Designing a minibinder against a Burkholderiales gamma-glutamylcyclotransferase family protein

Target sequence: MRARSSGIAAWPKASTSRRNDAARCAAHRDHDMRDLLFVYGTLKQGFFNHHVNRGERVPGEFITRQRFPLVLISPRYLPWLVNAPGEGEHVVGELYRVDDDMLRAMDELERVGEAGWYERVGISVRALDDDEPEPLACHVYLGSRWRAEAEGIRLGPLPEYTRSHAELFLRSGPLTLG

Starting binder: MTDKELDIIVEFLQESLAYKFNGLLPKSFSDEDVVEGFKEYAKENGLSDVTDEVKANLLDLNESMRVS

Predicted complex (target, then binder):
């Protein structure tokens, strides 16, 4: 009986972390890491959202066997991999071993099932620098063409989302008055 | 909007995303809820007033932080 409380978990504080960090770590321990997730944008190692990527990185870089348009959308040049197989480029990215909890969290984050947002689909990738690259089945998040166009495509199709592209994210804003 | 204000926004959103990912916050909030959560965080970081410009940038970046 919580008569007067908001019921919402506490928002982050500027001070030191709470006991919830320990609970976060424990949630990952004994899960089966059988699924592979291909990431192409801000979830890549060294990129803005990597801190939430709890997968185990498969060493190296991977490239999609199908072409997809990787575009950067307005206003902040955010990467959007368009669900238009056969168009654009073969896309370079990273591959992570993930469990069902990771995929569930990613589906919520990417708003899977909401119109105009992401879909999680199966694709095939291969190791970029392997002598005998074997195709690997993995998950990827693809976005709708219509939302990308409605937001405004500023760059692409690209073969890779790079650090130079990522620097545009914070430099751009809703207003660029100069 | 100052670089300090932007840094505070970014730090708040990155931590909030980590909380959401680990089930510590609901997966979605209204714009008002995001702003209210940010006001508490901002005060602790020495930002006593959250202007309309800061709110607009907070909400724009919050939407962007949801994209993979």
């Amino acid at each position: 009986m919580r008569a007067r409380s908001s019921g919402i978990a506490a928002w982050p504080k500027a001070s030191t972390s709470r006991r919830n960090d320990a609970a976060r770590c424990a949630a990952h321990r004994d899960h089966d890491m059988r699924d592979l997730l291909f990431v192409y944008g801000t979830l890549k190692q060294g990129f803005f959202n990597h801190h939430v990527n709890r997968g185990e990185r498969v060493p190296g870089e991977f490239i999609t066997r199908q072409r997809f348009p990787l575009v950067l959308i307005s206003p902040r040049y955010l990467p959007w991999l368009v669900n238009a197989p056969g168009e654009g480029e073969h896309v370079v990215g990273e591959l992570y071993r993930v469990d069902d909890d990771m995929l569930r969290a990613m589906d919520e984050l990417e708003r899977v099932g909401e119109a105009g947002w992401y879909e999680r689909v199966g694709i095939s990738v291969r190791a970029l620098d392997d002598d005998e690259p074997e195709p690997l089945a993995c998950h990827v998040y693809l976005g709708s063409r219509w939302r990308a166009e409605a937001e405004g495509i500023r760059l692409g199709p690209l073969p890779e989302y790079t650090r130079s592209h990522a620097e545009l994210f914070l430099r751009s804003g809703p207003l660029t008055l100069g | 909007m100052t670089d300090k204000e932007l840094d505070i926004i970014v730090e708040f959103l990155q931590e909030s995303l980590a909380y959401k990912f680990n089930g510590l916050l609901p997966k979605s909030f209204s714009d008002e809820d995001v702003v209210e959560g940010f006001k508490e965080y901002a005060k602790e970081n020495g930002l006593s007033d959250v202007t309309d410009e800061v709110k607009a940038n907070l909400l724009d970046l919050n939407e962007s932080m949801r994209v993979s």

The structures and effects on binding described here are computed predictions, presumably sensible estimates, and none has been measured.

Q: In round 1, what does Ala18Arg/Glu63Asp/Val67Leu do to the starting binder?

A: Predicted binding is improved, and this becomes the working design. In the binder's tail, Val67 offered only a backbone hydrogen bond to target Thr42. The longer Leu67 nestles against target Leu43, Asn49, Leu109 and Glu110, and its backbone bonds to Glu110. Arg18, in helix 1, rests on target His51, which alanine only grazed, while Asp63 in helix 3 makes no lasting contact. Binder Leu17 loses touch with target Leu109, and binder Glu44 loses its bond to target Ala14. Filling a partly hydrophobic site with leucine plausibly helps, but the three mutations are not tested separately.

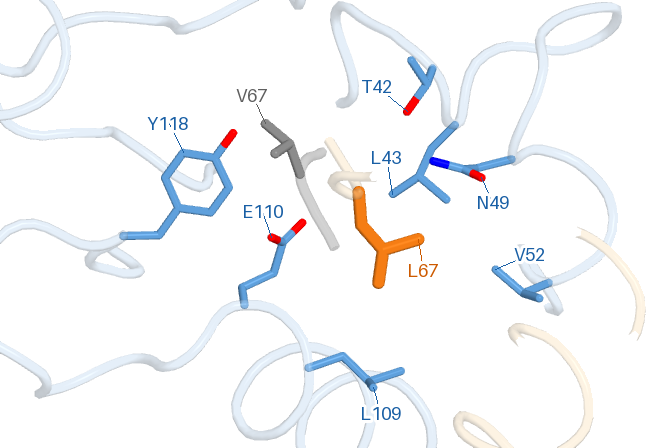
Val67Leu near target Thr42, Leu43, Asn49, Leu109 and Glu110, with the old side chain gray, the new one orange and target residues blue. The close-ups each come from a single predicted structure, whose polar contacts are dashed; the text goes by what most predictions agree on, which may be fewer bonds.

Q: How does Val10Pro/Glu15Asp/Gly37Ser fare in round 2?

A: It scores far below the working design, and no reliable complex emerges. Binder Val10 lay against target Phe48, whereas Glu15 and Gly37 had no stable partners. Proline lacks the backbone hydrogen a helix needs, so it may distort helix 1, though the other mutations could contribute.

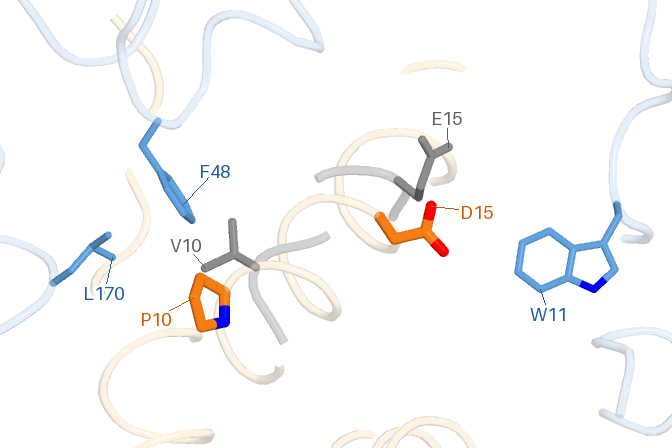
Val10Pro and Glu15Asp with target Trp11, Phe48 and Leu170.

Q: Round 3 removes a charge from helix 2 with Glu32Gln. What follows?

A: Predicted binding is essentially unchanged, and the mutation is not kept. Neither side chain engages the target consistently. A backbone bond between binder Ser68 and target Tyr40 disappears without evident cost.

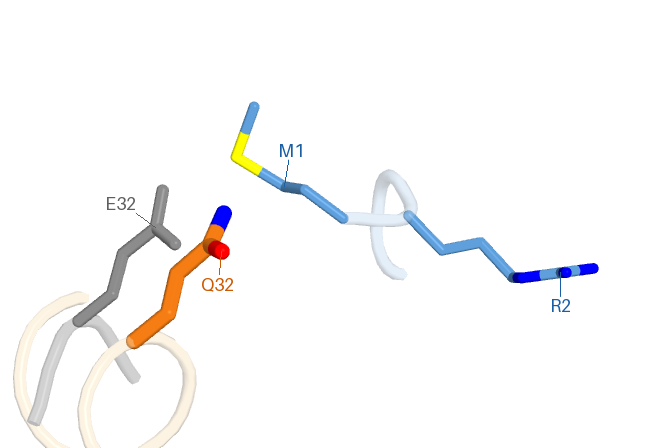
Glu32Gln with target Met1 and Arg2.

Q: What happens with Gln14Leu, in helix 1, in round 4?

A: The modelled interaction gets much weaker, and the binder cannot be placed with confidence. Gln14 lay against target Phe48 and His51, hydrogen bonding to the Phe48 backbone through its side chain and to His51 through its own backbone. Leucine is similar in size but has no amide, which suggests that this site needs the side-chain hydrogen bond. Gln14 stays.

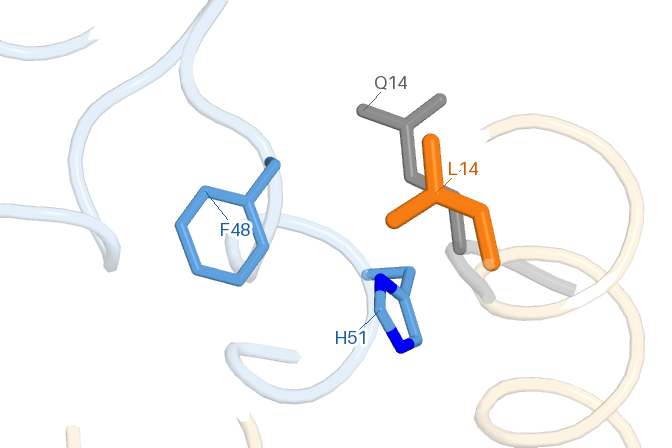
Gln14Leu beside target Phe48 and His51.

Q: Round 5 tries Phe21Ile, further along helix 1. How does it compare?

A: It is expected to be a stronger binder and becomes the working design. The phenylalanine ring spanned target Val52, Met102, Ala105, Met106 and Leu109, while isoleucine keeps only Val52. However, hydrogen bonds appear from binder Asn22 to target Arg54, and from the backbones of binder Leu67 and Ser68 to target Tyr118 and Thr42, respectively. A smaller hydrophobic residue may let the helix and tail settle better.

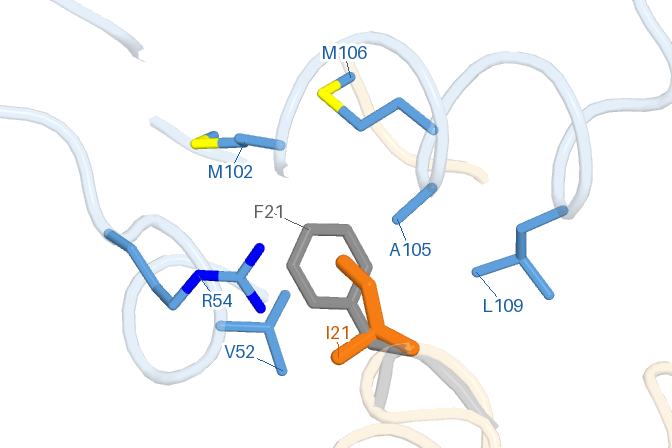
Phe21Ile among target Val52, Arg54, Met102, Ala105, Met106 and Leu109.

Q: What does Ser64Glu, just after helix 3, do in round 6?

A: Predicted binding is reduced, so serine stays. Glutamate keeps serine's contacts with target Arg76 and Phe169 and adds a hydrogen bond to target Ser74, while binder Lys27 gains a salt bridge to target Glu108. But the new carboxylate sits near target Glu151, and repulsion or extra bulk may outweigh those gains.

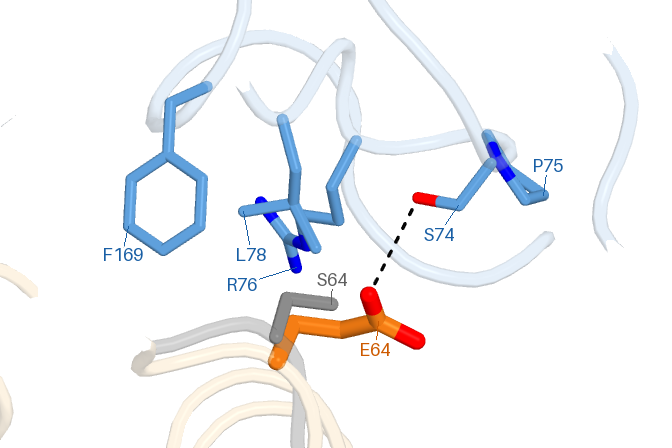
Ser64Glu with target Ser74, Arg76 and Phe169.

Q: Round 7 combines Asn57His/Ser64Asn/Ser68Glu. What is the result?

A: The variant scores below the working design and is dropped. In helix 3, His57 trades a hydrogen bond with target Arg76 for one with the backbone of target Leu170. Asn64 keeps serine's partners. At the binder's tip, Glu68 bonds to target Tyr118 but gives up Thr42 and approaches the like-charged Glu110. Binder Val10 and Gln14 also lose their packing against target Phe48. Any of these changes could account for the decline.

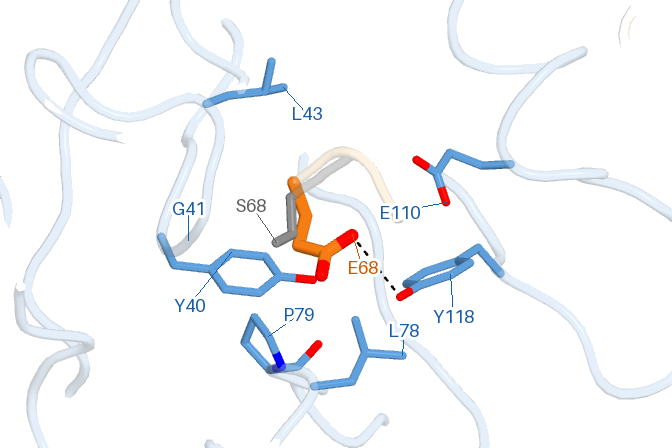
Ser68Glu near target Tyr40, Gly41, Glu110 and Tyr118.

Q: Where does Leu17Glu/Glu40Asp/Leu67Ala lead in round 8?

A: Predicted binding is far weaker, with no dependable bound arrangement. Binder Leu17 touched target Asn49 and Val52, and Leu67 filled the site lined by target Leu43, Met106 and Leu109. Binder Glu40 had no regular partner. Emptying that site and putting a charge beside Val52 are both plausible causes, and this round cannot separate them.

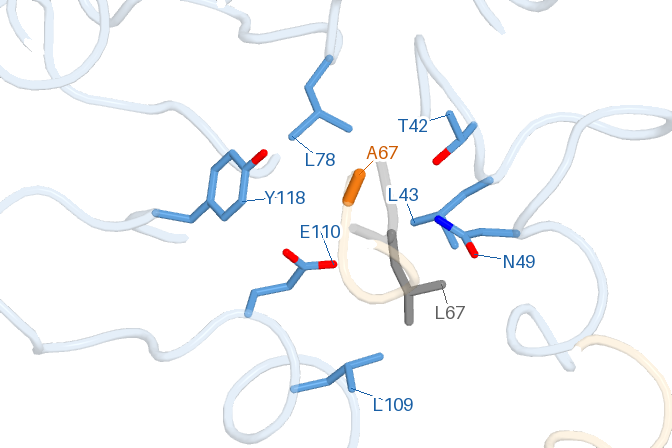
Leu67Ala with target Leu43, Asn49, Leu109 and Glu110.

Q: In round 9, what comes of Phe12Met in helix 1?

A: It scores about level with the working design, which is retained. In this comparison neither the ring nor the flexible methionine holds a persistent contact with the target, so there is probably little to gain or lose.

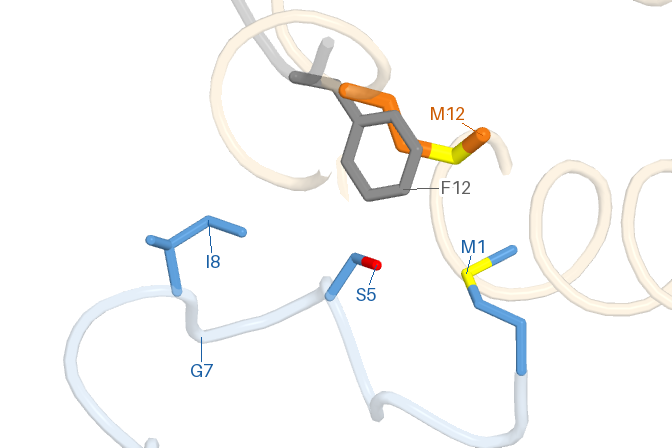
Phe12Met with target Met1, Ser5, Gly7 and Ile8.

Q: Round 10 alters one face of helix 1 with Gln14Lys/Leu17Asn/Ile21Phe. How does that go?

A: This is expected to be a much weaker binder, and its position on the target becomes uncertain. The mutations replace the side chains that met target Phe48, Asn49, His51 and Val52. Rounds 4 and 5 cast suspicion on losing Gln14 and restoring Phe21, but the effect of Asn17 alone is unknown.

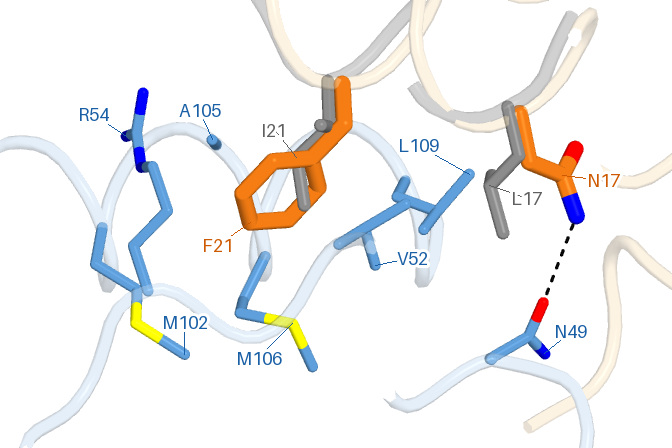
Ile21Phe and Leu17Asn with target Asn49, Val52, Met106 and Leu109.

Q: What does Leu24Trp, in the loop after helix 1, bring in round 11?

A: Predicted binding stays about the same, and leucine is retained. Leu24 had no firm contact, whereas tryptophan reaches target Asp21 and Ala22. That added contact may be too superficial to matter.

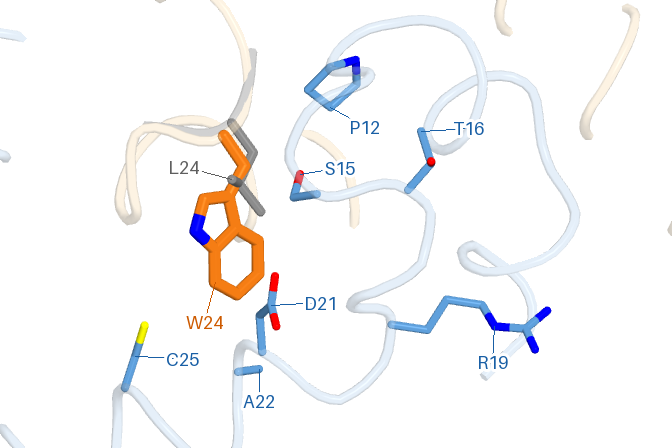
Leu24Trp near target Arg19, Asp21 and Ala22.

Q: How does the binder respond to Ser64Pro in round 12?

A: The modelled interaction gets much weaker. Proline leaves target Arg76 and Phe169 for Leu78. Further along the tail, binder Arg66 loses target Trp117 and Ser68 loses its bonds to target Thr42, although elsewhere binder Phe29 gains contact with target Ile8. Proline's restricted backbone probably steers the tail away from its preferred path.

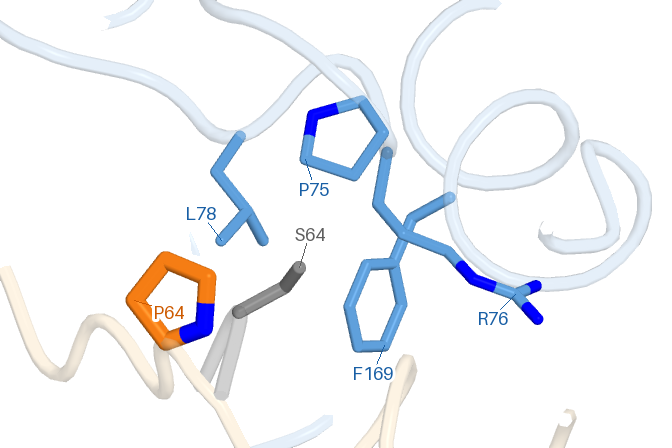
Ser64Pro with target Pro75, Arg76, Leu78 and Phe169.

Q: Round 13 pairs Arg18Tyr/Ser64Ile. What happens?

A: Predicted binding is reduced, and the pair is set aside. Tyr18 leans on target His51, which Arg18 only brushes in the working design. Ile64 exchanges target Arg76 and Phe169 for Leu78, Glu151 and a backbone bond to Trp80. The whole binder shifts: its Val10 moves from target Phe48 to Phe169, and its Asn22 and Asn57 lose their bonds to target Arg54 and Arg76. Earlier results at position 64 point toward isoleucine as the cause, without proving it.

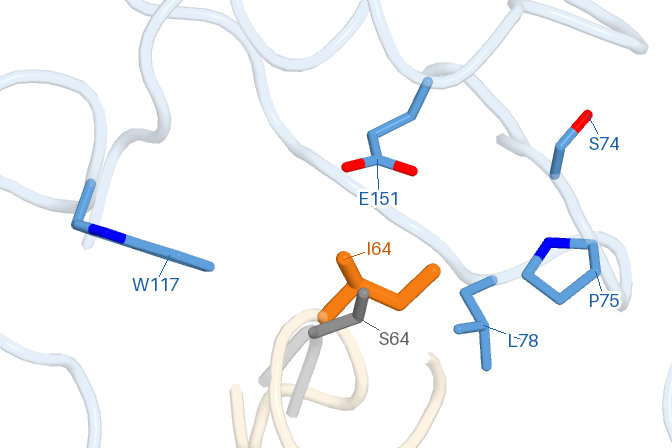
Ser64Ile with target Leu78, Trp117 and Glu151, the old binder superimposed on the new pose.

Q: What is the effect of Lys20Val/Leu67Arg in round 14?

A: The variant scores far below the working design and finds no convincing placement. Lys20, in helix 1, lay against target Leu109, which also lines the site holding binder Leu67. A charged arginine is likely a poor match for that largely hydrophobic site, though losing the lysine's reach may also count.

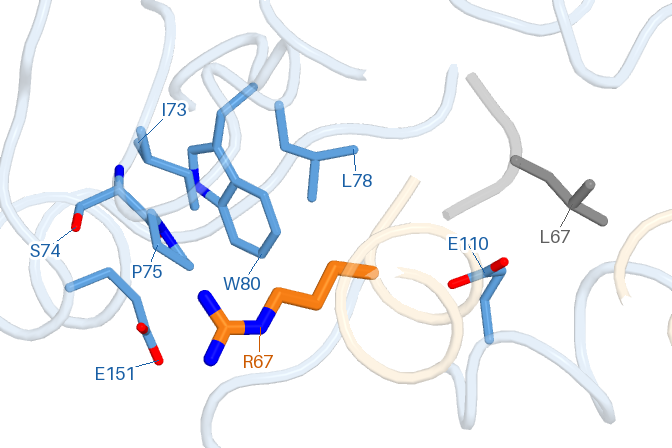
Leu67Arg with target Leu78, Trp80, Glu110 and Glu151, the variant superimposed on the earlier design's pose.

Q: Round 15 puts Leu61Met into helix 3. How does it do?

A: The modelled interaction gets stronger, and Met61 joins the working design. It touches target Arg76 and Phe169 just as leucine did, while a salt bridge appears between binder Arg18 and target Asp21. The unbranched side chain may fit more comfortably, but the local contacts do not explain the gain.

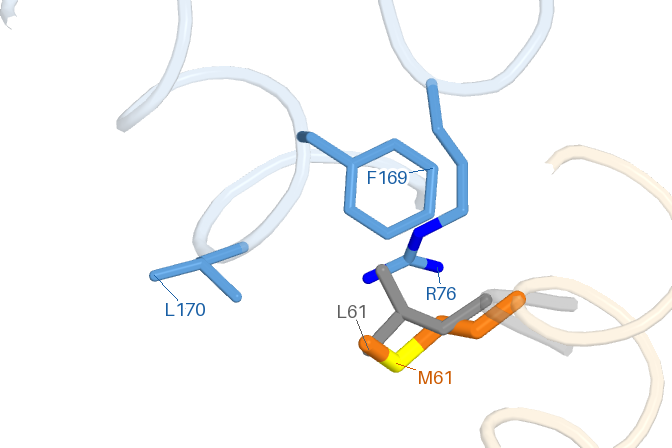
Leu61Met beside target Arg76, Phe169 and Leu170.

Q: What about Leu17Phe in round 16?

A: Predicted binding is weaker, and the mutation is discarded. Phenylalanine keeps target Asn49 and Val52 and also reaches Leu109, but binder Arg18 loses its salt bridge to target Asp21. The ring may be too bulky for helix 1 to sit as before.

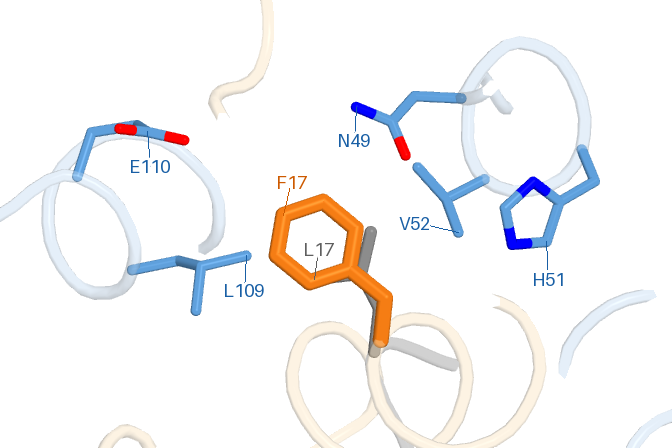
Leu17Phe with target Asn49, Val52 and Leu109.

Q: In round 17, how does Leu17Gln/Arg18Tyr compare?

A: It scores above the working design and replaces it. Gln17 swaps leucine's packing for a hydrogen bond to target Asn49. Tyr18 gives up the salt bridge to target Asp21 and only skims Arg19, His51 and Val52. Binder Met65 gains a backbone bond to target Asn49 and binder Asp60 meets target Pro75, while binder Glu15 leaves target Pro12. Hydrogen bonding around Asn49 is a plausible explanation, although neither mutation is tested alone.

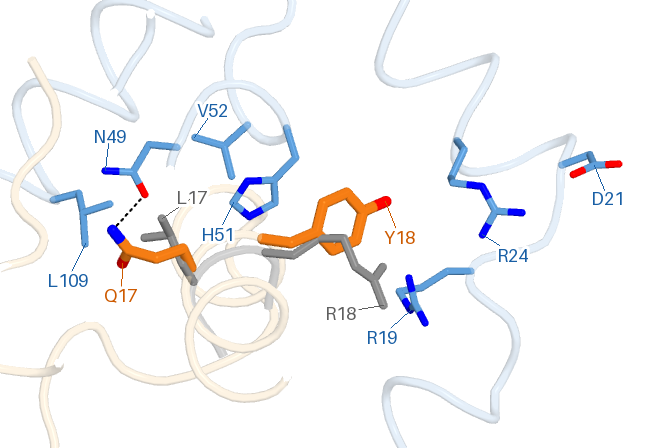
Leu17Gln and Arg18Tyr with target Arg19, Asp21, Asn49, His51 and Val52.

The best design overall carries Leu17Gln/Ala18Tyr/Phe21Ile/Leu61Met/Glu63Asp/Val67Leu. Its predicted binding is far stronger than the starting binder's, and its interface is modelled with confidence.

Final binder: MTDKELDIIVEFLQESQYYKINGLLPKSFSDEDVVEGFKEYAKENGLSDVTDEVKANLLDMNDSMRLS

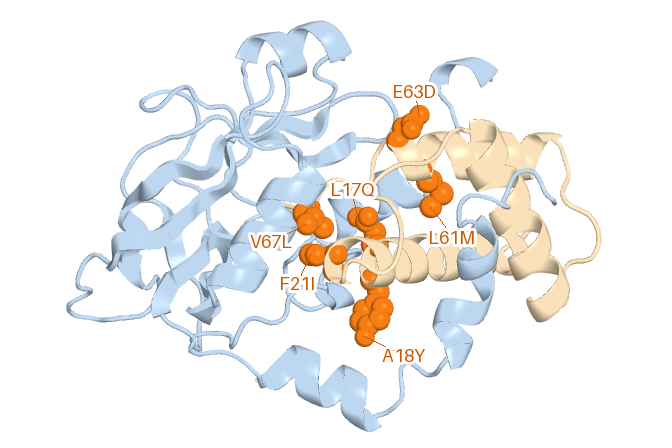
The whole final complex, with the target pale blue, the binder pale orange and the side chains that differ from the start as orange spheres.

Against this target, the predictions favor a helix 1 with Val10 against target Phe48, Gln14 bonding to target Phe48 and His51, and a compact hydrophobic residue such as Ile21 on target Val52. Binder position 17 accommodates leucine or, alongside Tyr18, a glutamine that bonds to target Asn49. In helix 3, they favor methionine at 61 against target Arg76 and Phe169, with binder Asn57 and Asp60 as polar partners for that arginine. In the tail, they favor a small serine at 64, leucine at 67 among target Leu43, Met106 and Leu109, and Ser68 bonding along target Tyr40 to Thr42.

The predictions argue against replacing binder Gln14, placing phenylalanine at 17 or 21, and putting proline or glutamate at 64. Combined mutations also warn, less directly, against proline at 10 and against a tiny or charged residue at 67. The substitutions tried at binder positions 12, 24 and 32 leave predicted binding about where it was.